Fitting a helical minibinder to an SH3b domain

This site poses a problem of mixed chemistry. On the target, an SH3b domain-containing protein from Streptomyces, exposed aromatic and aliphatic side chains lie among polar groups. A binder has to cover the oily patches without leaving buried polar atoms short of hydrogen bonds. Nothing here is measured: all structures and binding effects are computational predictions.

Target sequence: MAVFTLQPTTTSFGAAYTNVNRIVRSLDVPGAAKRAGSWFGTWGTDVNVRSNPTTGSTVLTRLPAGVEVQVSCQEQGGTVVVDPYTNDWWAYLPLYGGYVTNIYLTSPDNQLPGVPLC

Starting binder, 77 residues in three helices: QSPEEDRDELIMLMARLLVSALAHLSEERLREEVIAQVRALARDNDIEVSDAQMERVERWIDRALAAQRERRRRARQ

Backbone model:
């Protein structure tokens, strides 16, 4: 078993592992997999969390690169285009009280797997 | 849901969180490191990972990177 010495402030590999491990351990072993479908990563930096599922609504905050977010539901809203991709689905982030366009969540599909409609 | 399906969903969760956390790496390095960290995380959590499950993780990573190439820039939408 390889044991990495975690350097708590200087390696993104160690921080990535630690953060993901924390989430995995926080999912209770019985039924943990059903909660697994509600966690996603983000693409890019400064991903807007908005008050409504549309690009015209108020920006509540911005997410830093590489954060893990929990999604409770998703719904169709304003269309977002990042050529050649288009997505009109939005994820509700209950811990932030707002919406993020699915185009910036780690899913190759427009809808997030395992996430119910709002 | 069976325990096997639960483990499979945890393995896929690891992959989709890691591709985000390591997105600063080149695609080749990202793929390599995500695979390595999925194996390490599974081991540390006593989750068995078959070769078939890892092949599915690798295919998922390839699909995700292909879909997200243009979205790895700064996002403000």
């Amino acid at each position: 078993m390889a044991v990495f010495t975690l350097q708590p402030t200087t390696t993104s590999f160690g921080a990535a592992y630690t953060n993901v491990n924390r989430i995995v351990r926080s999912l209770d072993v019985p039924g943990a997999a059903k909660r697994a479908g509600s966690w996603f990563g983000t693409w890019g930096t400064d991903v807007n969390v908005r008050s409504n599922p549309t690009t015209g609504s108020t920006v509540l905050t911005r997410l830093p690169a590489g954060v893990e977010v929990q999604v409770s539901c998703q719904e169709q809203g304003g269309t977002v285009v990042v050529d050649p991709y288009t997505n009109d689905w939005w994820a509700y982030l209950p811990l932030y009280g707002g919406y993020v366009t699915n185009i910036y969540l780690t899913s190759p599909d427009n809808q997030l797997p395992g996430v119910p409609l709002c | 849901q069976s325990p096997e399906e639960d483990r499979d969903e945890l393995i896929m969760l690891m992959a989709r969180l890691l591709v985000s956390a390591l997105a600063h790496l080149s695609e080749e390095r990202l793929r390599e490191e995500v695979i390595a960290q999925v194996r390490a995380l599974a081991r540390d959590n006593d989750i068995e990972v078959s070769d078939a499950q890892m092949e599915r993780v690798e295919r998922w990573i390839d699909r995700a990177l292909a879909a997200q190439r243009e979205r790895r820039r700064r996002a403000r939408q």

Each trial edits the incumbent, the best binder so far, and its edits are dropped unless the variant takes over. Edits come in pairs, so neither can be assigned the outcome alone.

1. After Leu41 to Gln and Glu70 to Tyr, is the target predicted to be bound more or less avidly? Far less avidly, with no reliable pose. Leu41, in the second helix, lies against the target's Tyr17, Val20 and Asn21, and Glu70 meets its Tyr85. An amide may suit the largely oily first patch poorly.

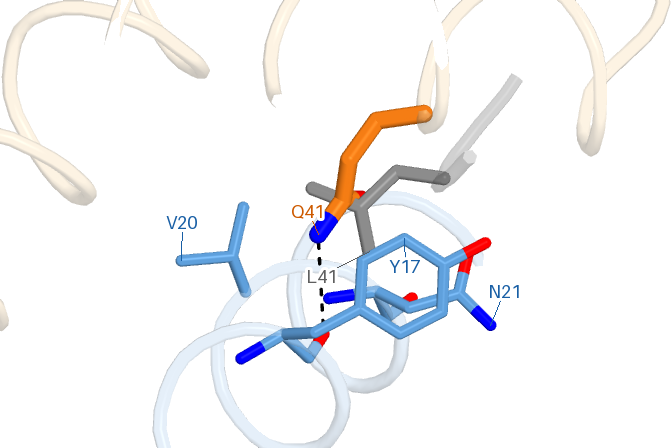
Leu41 to Gln beside target Tyr17, Val20 and Asn21, with the old side chain gray, the new one orange and target residues blue. Dashes in these pictures mark polar contacts in a single prediction; the description keeps to bonds found in a majority of the models.

2. Will the target be bound less tightly after Gln1 to Arg and Arg16 to Met? Yes, much less tightly in the prediction, which settles on no pose. Gln1 is peripheral, but Arg16, in the first helix, hydrogen-bonds to the target backbone at Ala36 and Trp39. Methionine's side chain cannot donate such bonds.

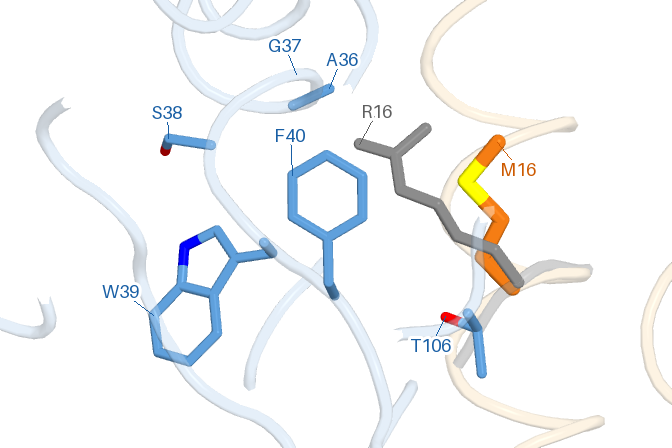
Arg16 to Met, laid onto the earlier pose, near target Ala36, Trp39, Phe40 and Thr106.

3. Would you expect Glu33 to Met and Gln68 to Val to loosen the binder's hold? Yes, the computed hold loosens sharply, and placement becomes uncertain. Glu33 rests on the target's Phe13 and Gln68 on its Trp43. Greasier replacements might seem apt beside these rings, so the contacts leave the loss unexplained.

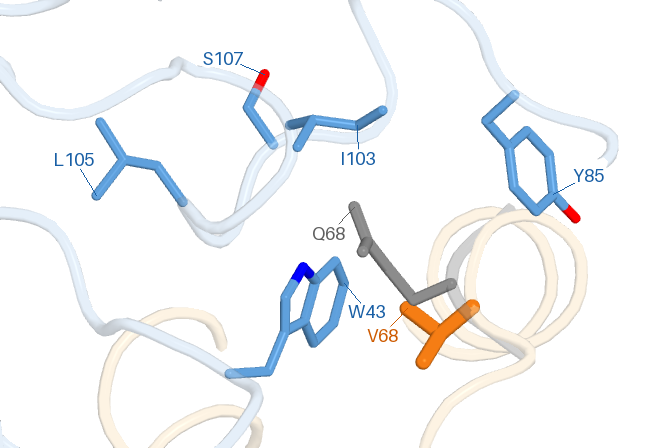
Gln68 to Val near target Trp43, Tyr85 and Ile103.

4. After Glu9 to Tyr and Leu41 to Met, is binding more or less avid? Less avid, the model suggests. Tyr9 still meets the target's Ala33, and Met41 keeps leucine's partners, adding a backbone hydrogen bond to Tyr17. However, binder Leu13 and Arg16 lose target Ala36, and binder Met14 loses target Val20, which may outweigh the gain.

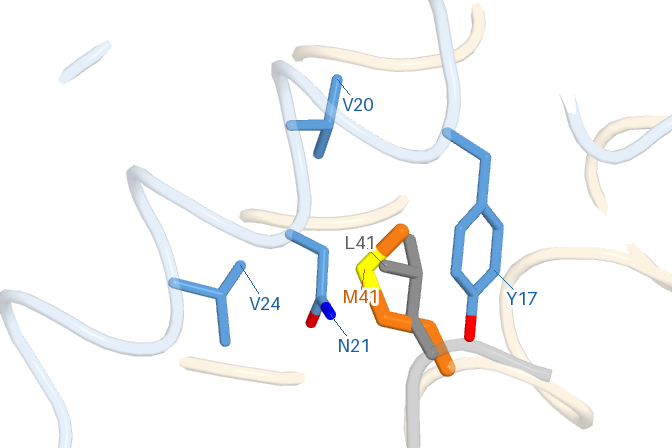
Leu41 to Met beside target Tyr17, Val20, Asn21 and Val24.

5. Will the target be held less tightly after Leu10 to Asn and Leu13 to His? Yes, far less tightly by prediction, with no dependable arrangement. In the first helix, Leu10 covers the target's Leu27, and Leu13 its Ala36 and Trp39. Polar replacements probably shed water here with little in return.

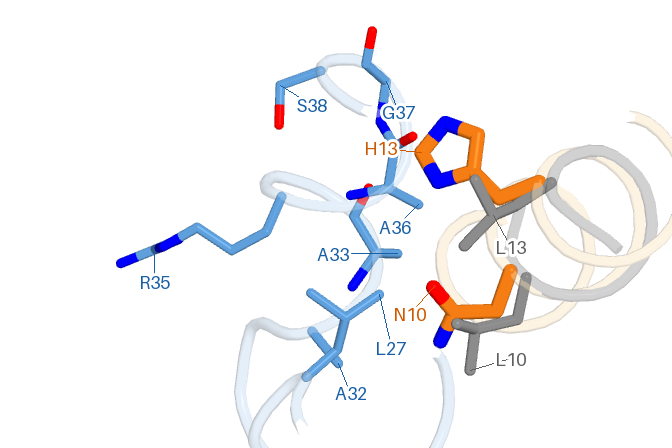
Leu10 to Asn and Leu13 to His, laid onto the earlier pose, near target Leu27, Ala33 and Ala36.

6. Would you expect Ala64 to Met and Ala75 to Gly to loosen the hold? No, the predicted hold tightens, and this variant becomes the incumbent. In the third helix, Ala64 only grazes the target's Trp43, whereas Met64 reaches Trp43, Thr106, Ser107 and Pro108. Gly75 largely gives up alanine's contact with target Tyr104, though binder Gln77 picks that residue up. A flexible, nonpolar chain filling empty space is a plausible source of the gain.

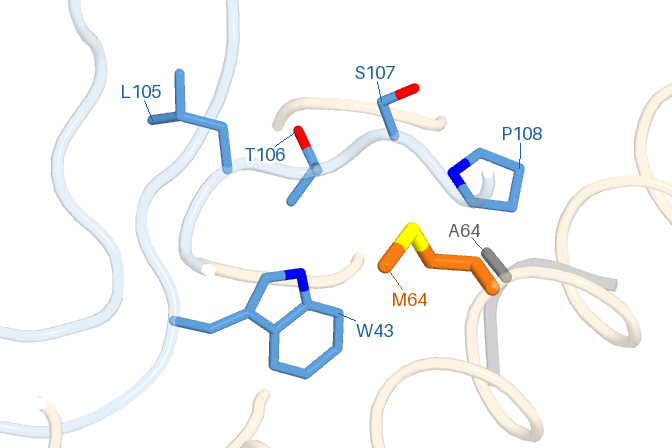
Ala64 to Met beside target Trp43, Thr106, Ser107 and Pro108.

7. After Ser20 to Trp and Ala40 to Lys, does the binder bind more or less avidly? Far less avidly, it is predicted, and no clear pose emerges. Ser20 sits against the target's Gly41, where an indole may find no room. Ala40 only brushes target Tyr17.

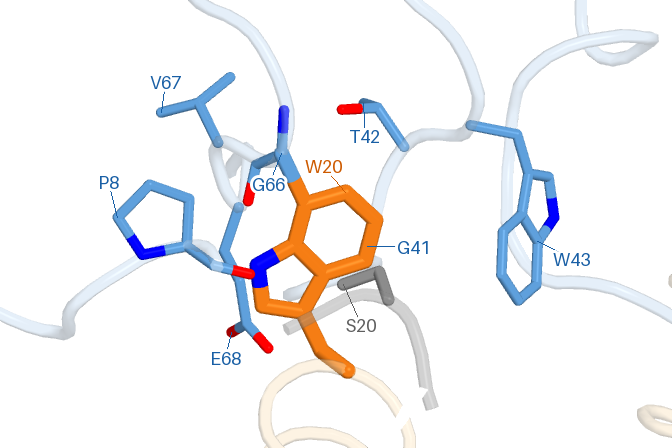
Ser20 to Trp near target Gly41, Thr42 and Trp43.

8. Will binding be less tight after Leu41 to Phe and Arg63 to Asp? Yes, much less tight in the model, which cannot place the binder confidently. In the incumbent, Arg63 lies against the target's Pro108 and forms a salt bridge with its Asp109. Aspartate would turn that attraction into repulsion, while Phe41 may crowd the target's Tyr17 and Val20.

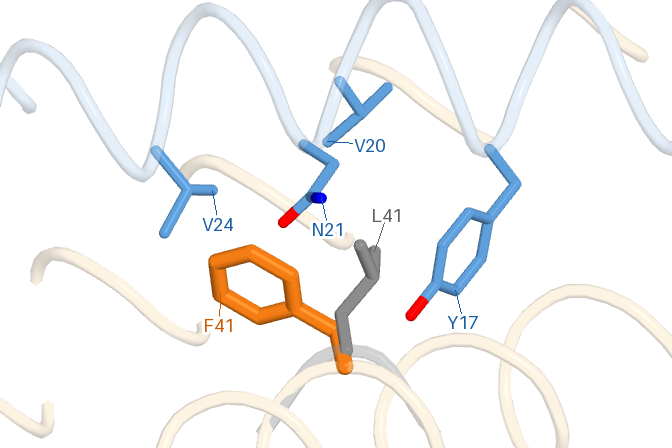
Leu41 to Phe, laid onto the earlier pose, beside target Tyr17, Val20 and Asn21.

9. Would you expect Arg16 to Lys and Ile47 to Val to loosen the hold? Yes, the predicted hold loosens greatly, leaving no trustworthy pose. Loop residue Ile47 scarcely reaches the target's Val24. Lysine keeps the charge of Arg16 but lacks its forked guanidinium, which may be needed to span the target backbone at Ala36 and Trp39.

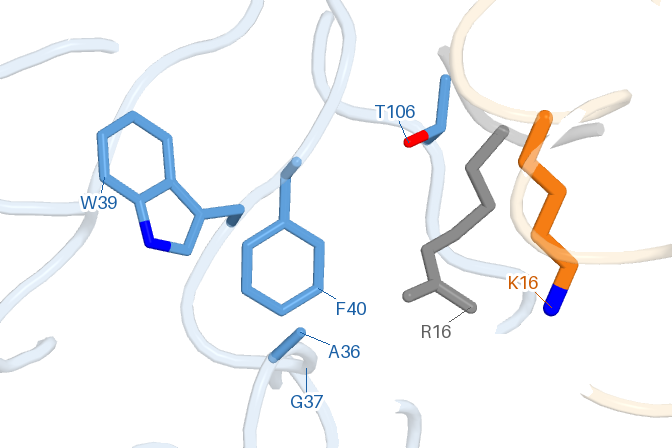
Arg16 to Lys near target Ala36, Trp39, Phe40 and Thr106.

10. After Leu18 to Glu and Ala66 to Glu, is binding more or less avid? Far less avid, by calculation. Leu18 covers the target's Ala16 and Val20, but Glu18 retains only Val20, and position 66 loses its backbone hydrogen bond to target Tyr85. Other first-helix contacts also slip, perhaps because a carboxylate is costly on this nonpolar surface.

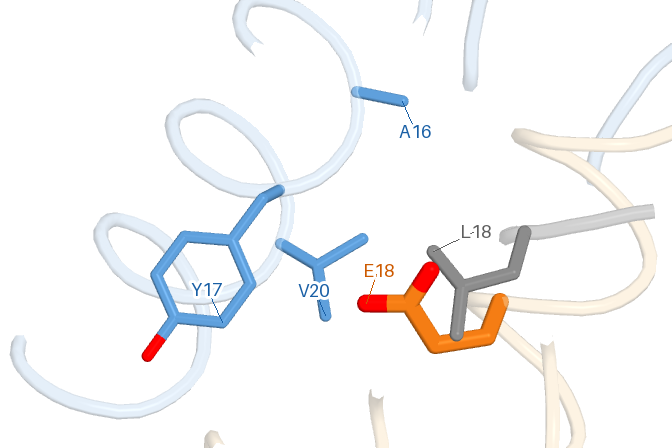
Leu18 to Glu beside target Ala16, Tyr17 and Val20.

11. Will the target be bound less tightly after Leu18 to Gln and Arg76 to Met? Yes, far less tightly as modelled, with no settled pose. Even a neutral amide may be too polar for the target's Ala16 and Val20. Met76 also removes a salt bridge to target Asp46, along with a like-charge encounter with target Arg62.

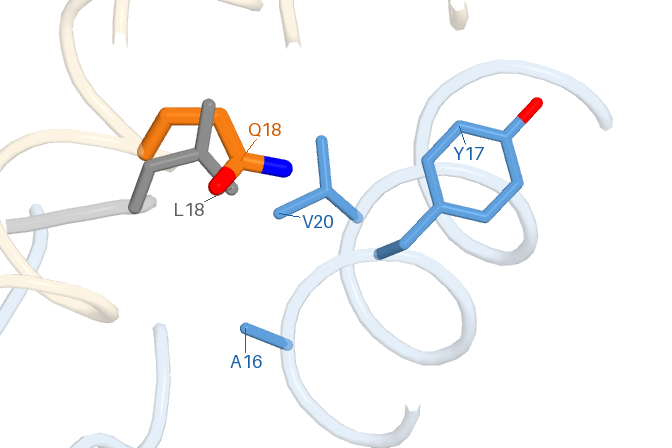
Leu18 to Gln beside target Ala16, Tyr17 and Val20.

12. Would you expect Leu22 to Val and Arg71 to Gln to loosen the hold? No, the computed hold tightens, and both edits join the incumbent. Val22 keeps the target's Phe13 but releases its Ala16. Gln71 trades arginine's contacts with target Val82, Ile103 and Tyr104, including a hydrogen bond, for Tyr85. The pose shifts, bringing binder Leu10, Ser20 and Ala40 against target Ala33, Trp43 and Tyr17, respectively. The shorter side chains may allow better overall seating.

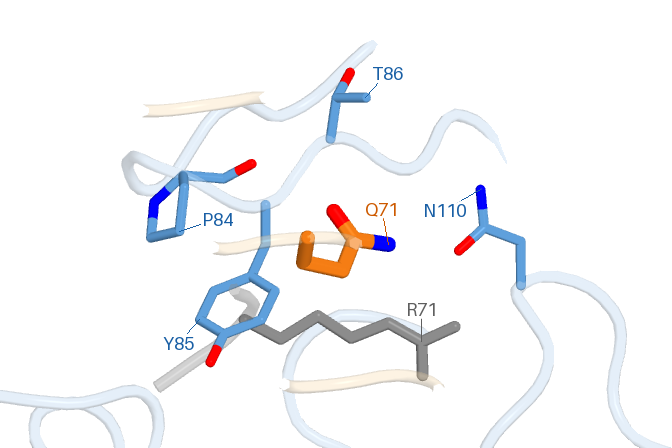
Arg71 to Gln, with the old binder laid onto the new pose, near target Pro84, Tyr85 and Thr86.

13. After Ser20 to Thr and Arg63 to Gln, is binding more or less avid? Much less avid, the prediction says, and the pose is unresolved. Threonine adds a branch where Ser20 meets the target's Trp43, and glutamine forfeits the salt bridge to its Asp109. Either could be responsible.

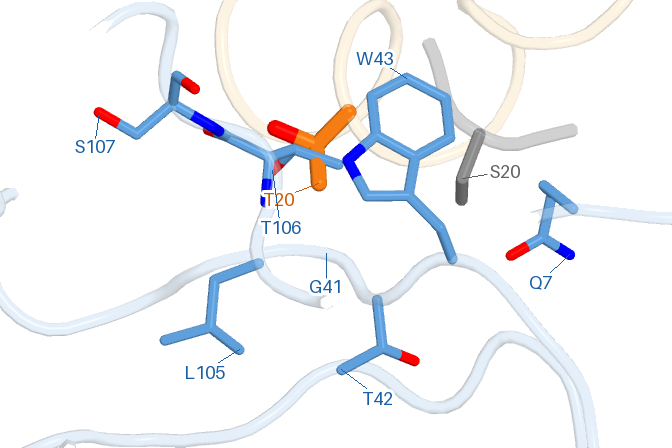
Ser20 to Thr, laid onto the earlier pose, near target Gly41, Thr42 and Trp43.

14. Will binding be less tight after Leu18 to Lys and Leu41 to Phe? Yes, it is predicted to be far weaker, without a credible pose. Both leucines touch the target's Val20, so this patch would have to accept a charge and a rigid ring together.

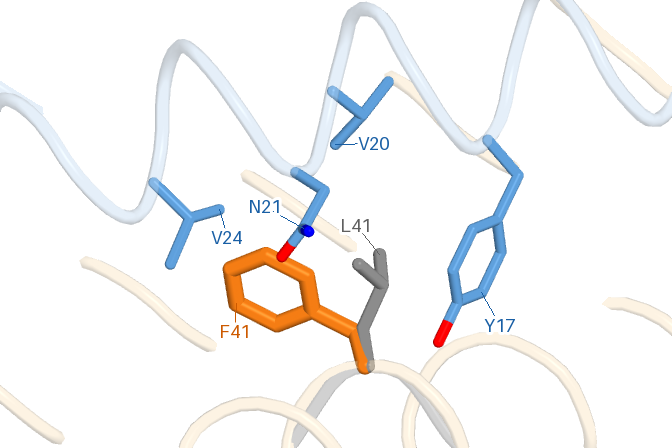
Leu41 to Phe, laid onto the earlier pose, beside target Tyr17, Val20 and Val24.

15. Would you expect Leu10 to Met and Arg72 to Trp to loosen the hold? Yes, the modelled hold loosens greatly. Met10 leaves the target's Leu27, Asp28 and Ala33 for Val24, while position 72 stays marginal. The pose shifts, and binder Val19 loses target Trp43 and Thr106. Leucine's shape may matter as well as its oiliness.

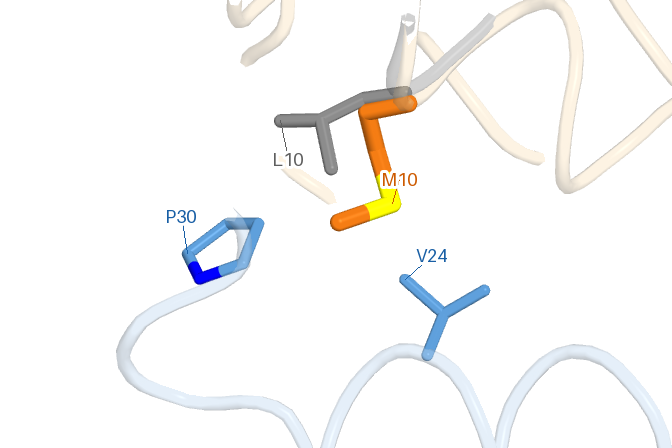
Leu10 to Met, with the old binder laid onto the new pose, near target Val24 and Pro30.

16. After Glu9 to Tyr and Leu13 to Phe, is binding more or less avid? Far less avid, according to the model. The binder adopts a different pose, with Tyr9 against the target's Lys34. Phe13 keeps target Trp39, loses Ala36, and reaches Ile23, Leu27, Ala33 and Leu95. The added rings may gain their local contacts at the expense of the wider fit.

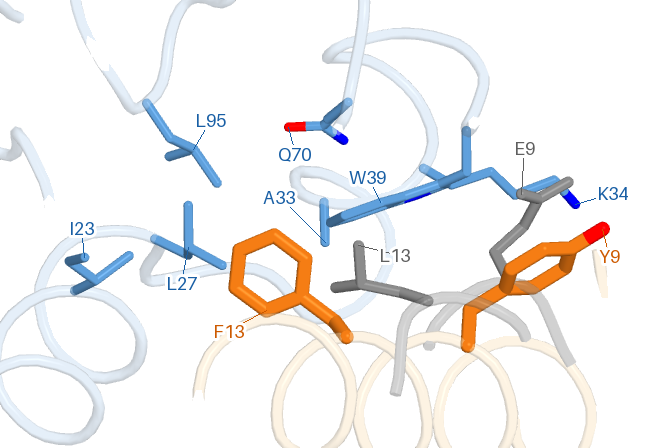
Glu9 to Tyr and Leu13 to Phe near target Ile23, Leu27, Lys34 and Trp39.

17. Will the target be bound less tightly after Leu41 to Phe and Arg63 to Tyr? Yes, far less tightly in the calculation, which finds no convincing pose. Tyrosine cannot replace the charge pairing with the target's Asp109, and Phe41 may again be too bulky beside its Tyr17 and Val20.

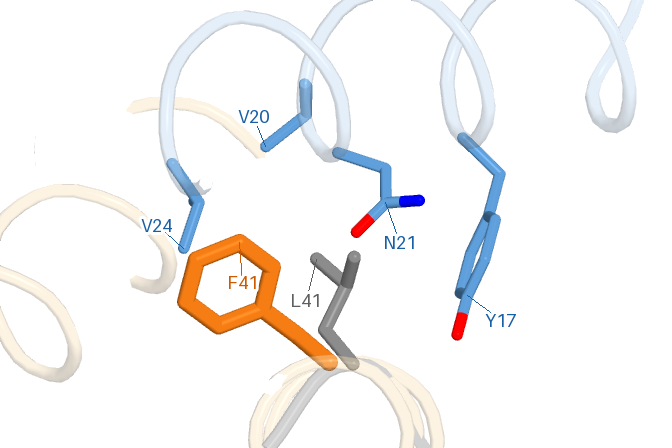
Leu41 to Phe, laid onto the earlier pose, near target Tyr17, Val20, Asn21 and Val24.

18. Would you expect Leu10 to Tyr and Gln71 to Ile to loosen the hold? Yes, the predicted hold loosens. Tyr10 hydrogen-bonds to the target backbone at Val24 and Leu27, and Ile71 adds target Val82, Ile103 and Tyr104 to Tyr85. But the pose shifts, parting binder Met14 from target Val24 and binder Ser20 from target Trp43, which may cost more than the new contacts repay.

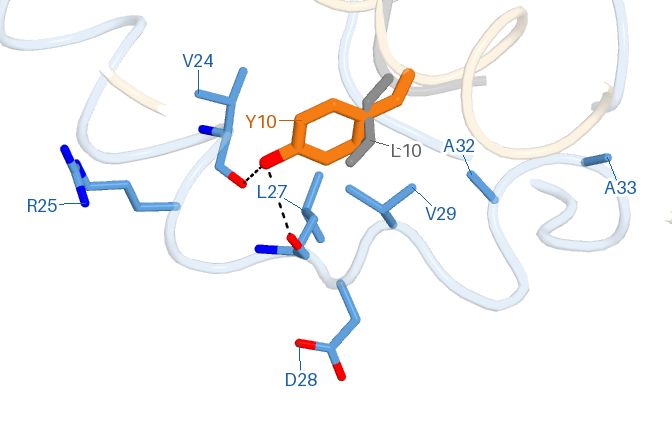
Leu10 to Tyr near target Val24, Leu27, Asp28 and Val29.

19. After Leu30 to Phe and Gln37 to Trp, is binding more or less avid? Less avid, the model indicates. In the second helix, Phe30 adds the target's Val3 to Phe4, and Trp37 adds its Tyr17 to Phe13. Meanwhile binder Ala40 loses its packing against that tyrosine, and Leu41 its backbone hydrogen bond to it, suggesting that the indole displaces its neighbors.

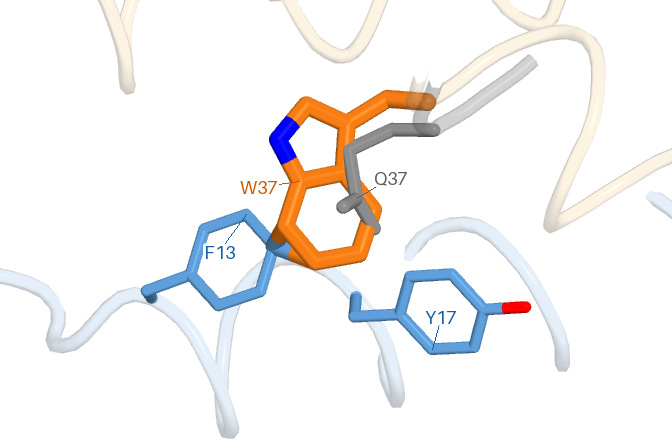
Gln37 to Trp beside target Phe13 and Tyr17.

The best design overall comes from trial 12 and carries Leu22 to Val, Ala64 to Met, Arg71 to Gln and Ala75 to Gly. Its interface is modelled with confidence, and it is predicted to bind far better than the starting binder.

Final sequence: QSPEEDRDELIMLMARLLVSAVAHLSEERLREEVIAQVRALARDNDIEVSDAQMERVERWIDRMLAAQREQRRRGRQ

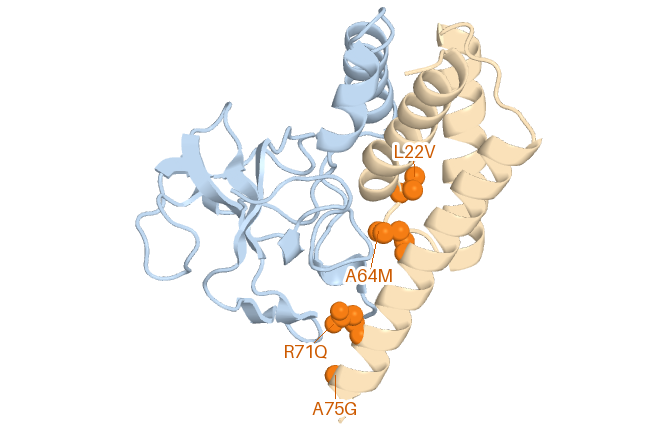
The final complex, target pale blue and binder pale orange, with side chains that differ from the start as orange spheres.

What does this target want? Allowing for the pairing of edits, the predictions favor medium-sized aliphatic side chains over its oily face. Leucines at binder positions 10, 13, 18 and 41 cover target Leu27, Trp39, Val20 and Tyr17, while the untested Met14, Leu17 and Val19 extend the coverage. Binder Met64 fills space by target Trp43 and Pro108, and the shorter Val22 and Gln71 suit target Phe13 and Tyr85.

Among polar positions, the predictions favor binder Arg16 for the target backbone at Ala36 and Trp39, Arg63 for target Asp109, and a small Ser20 beside target Trp43. The untested binder Asp44 and Asn45 hydrogen-bond to target Tyr17 and Asn21. The changes to avoid appear to be polar or charged replacements for those leucines, loss of either arginine, extra bulk at position 20, and aromatic rings that gain local contacts while unseating the rest of the binder.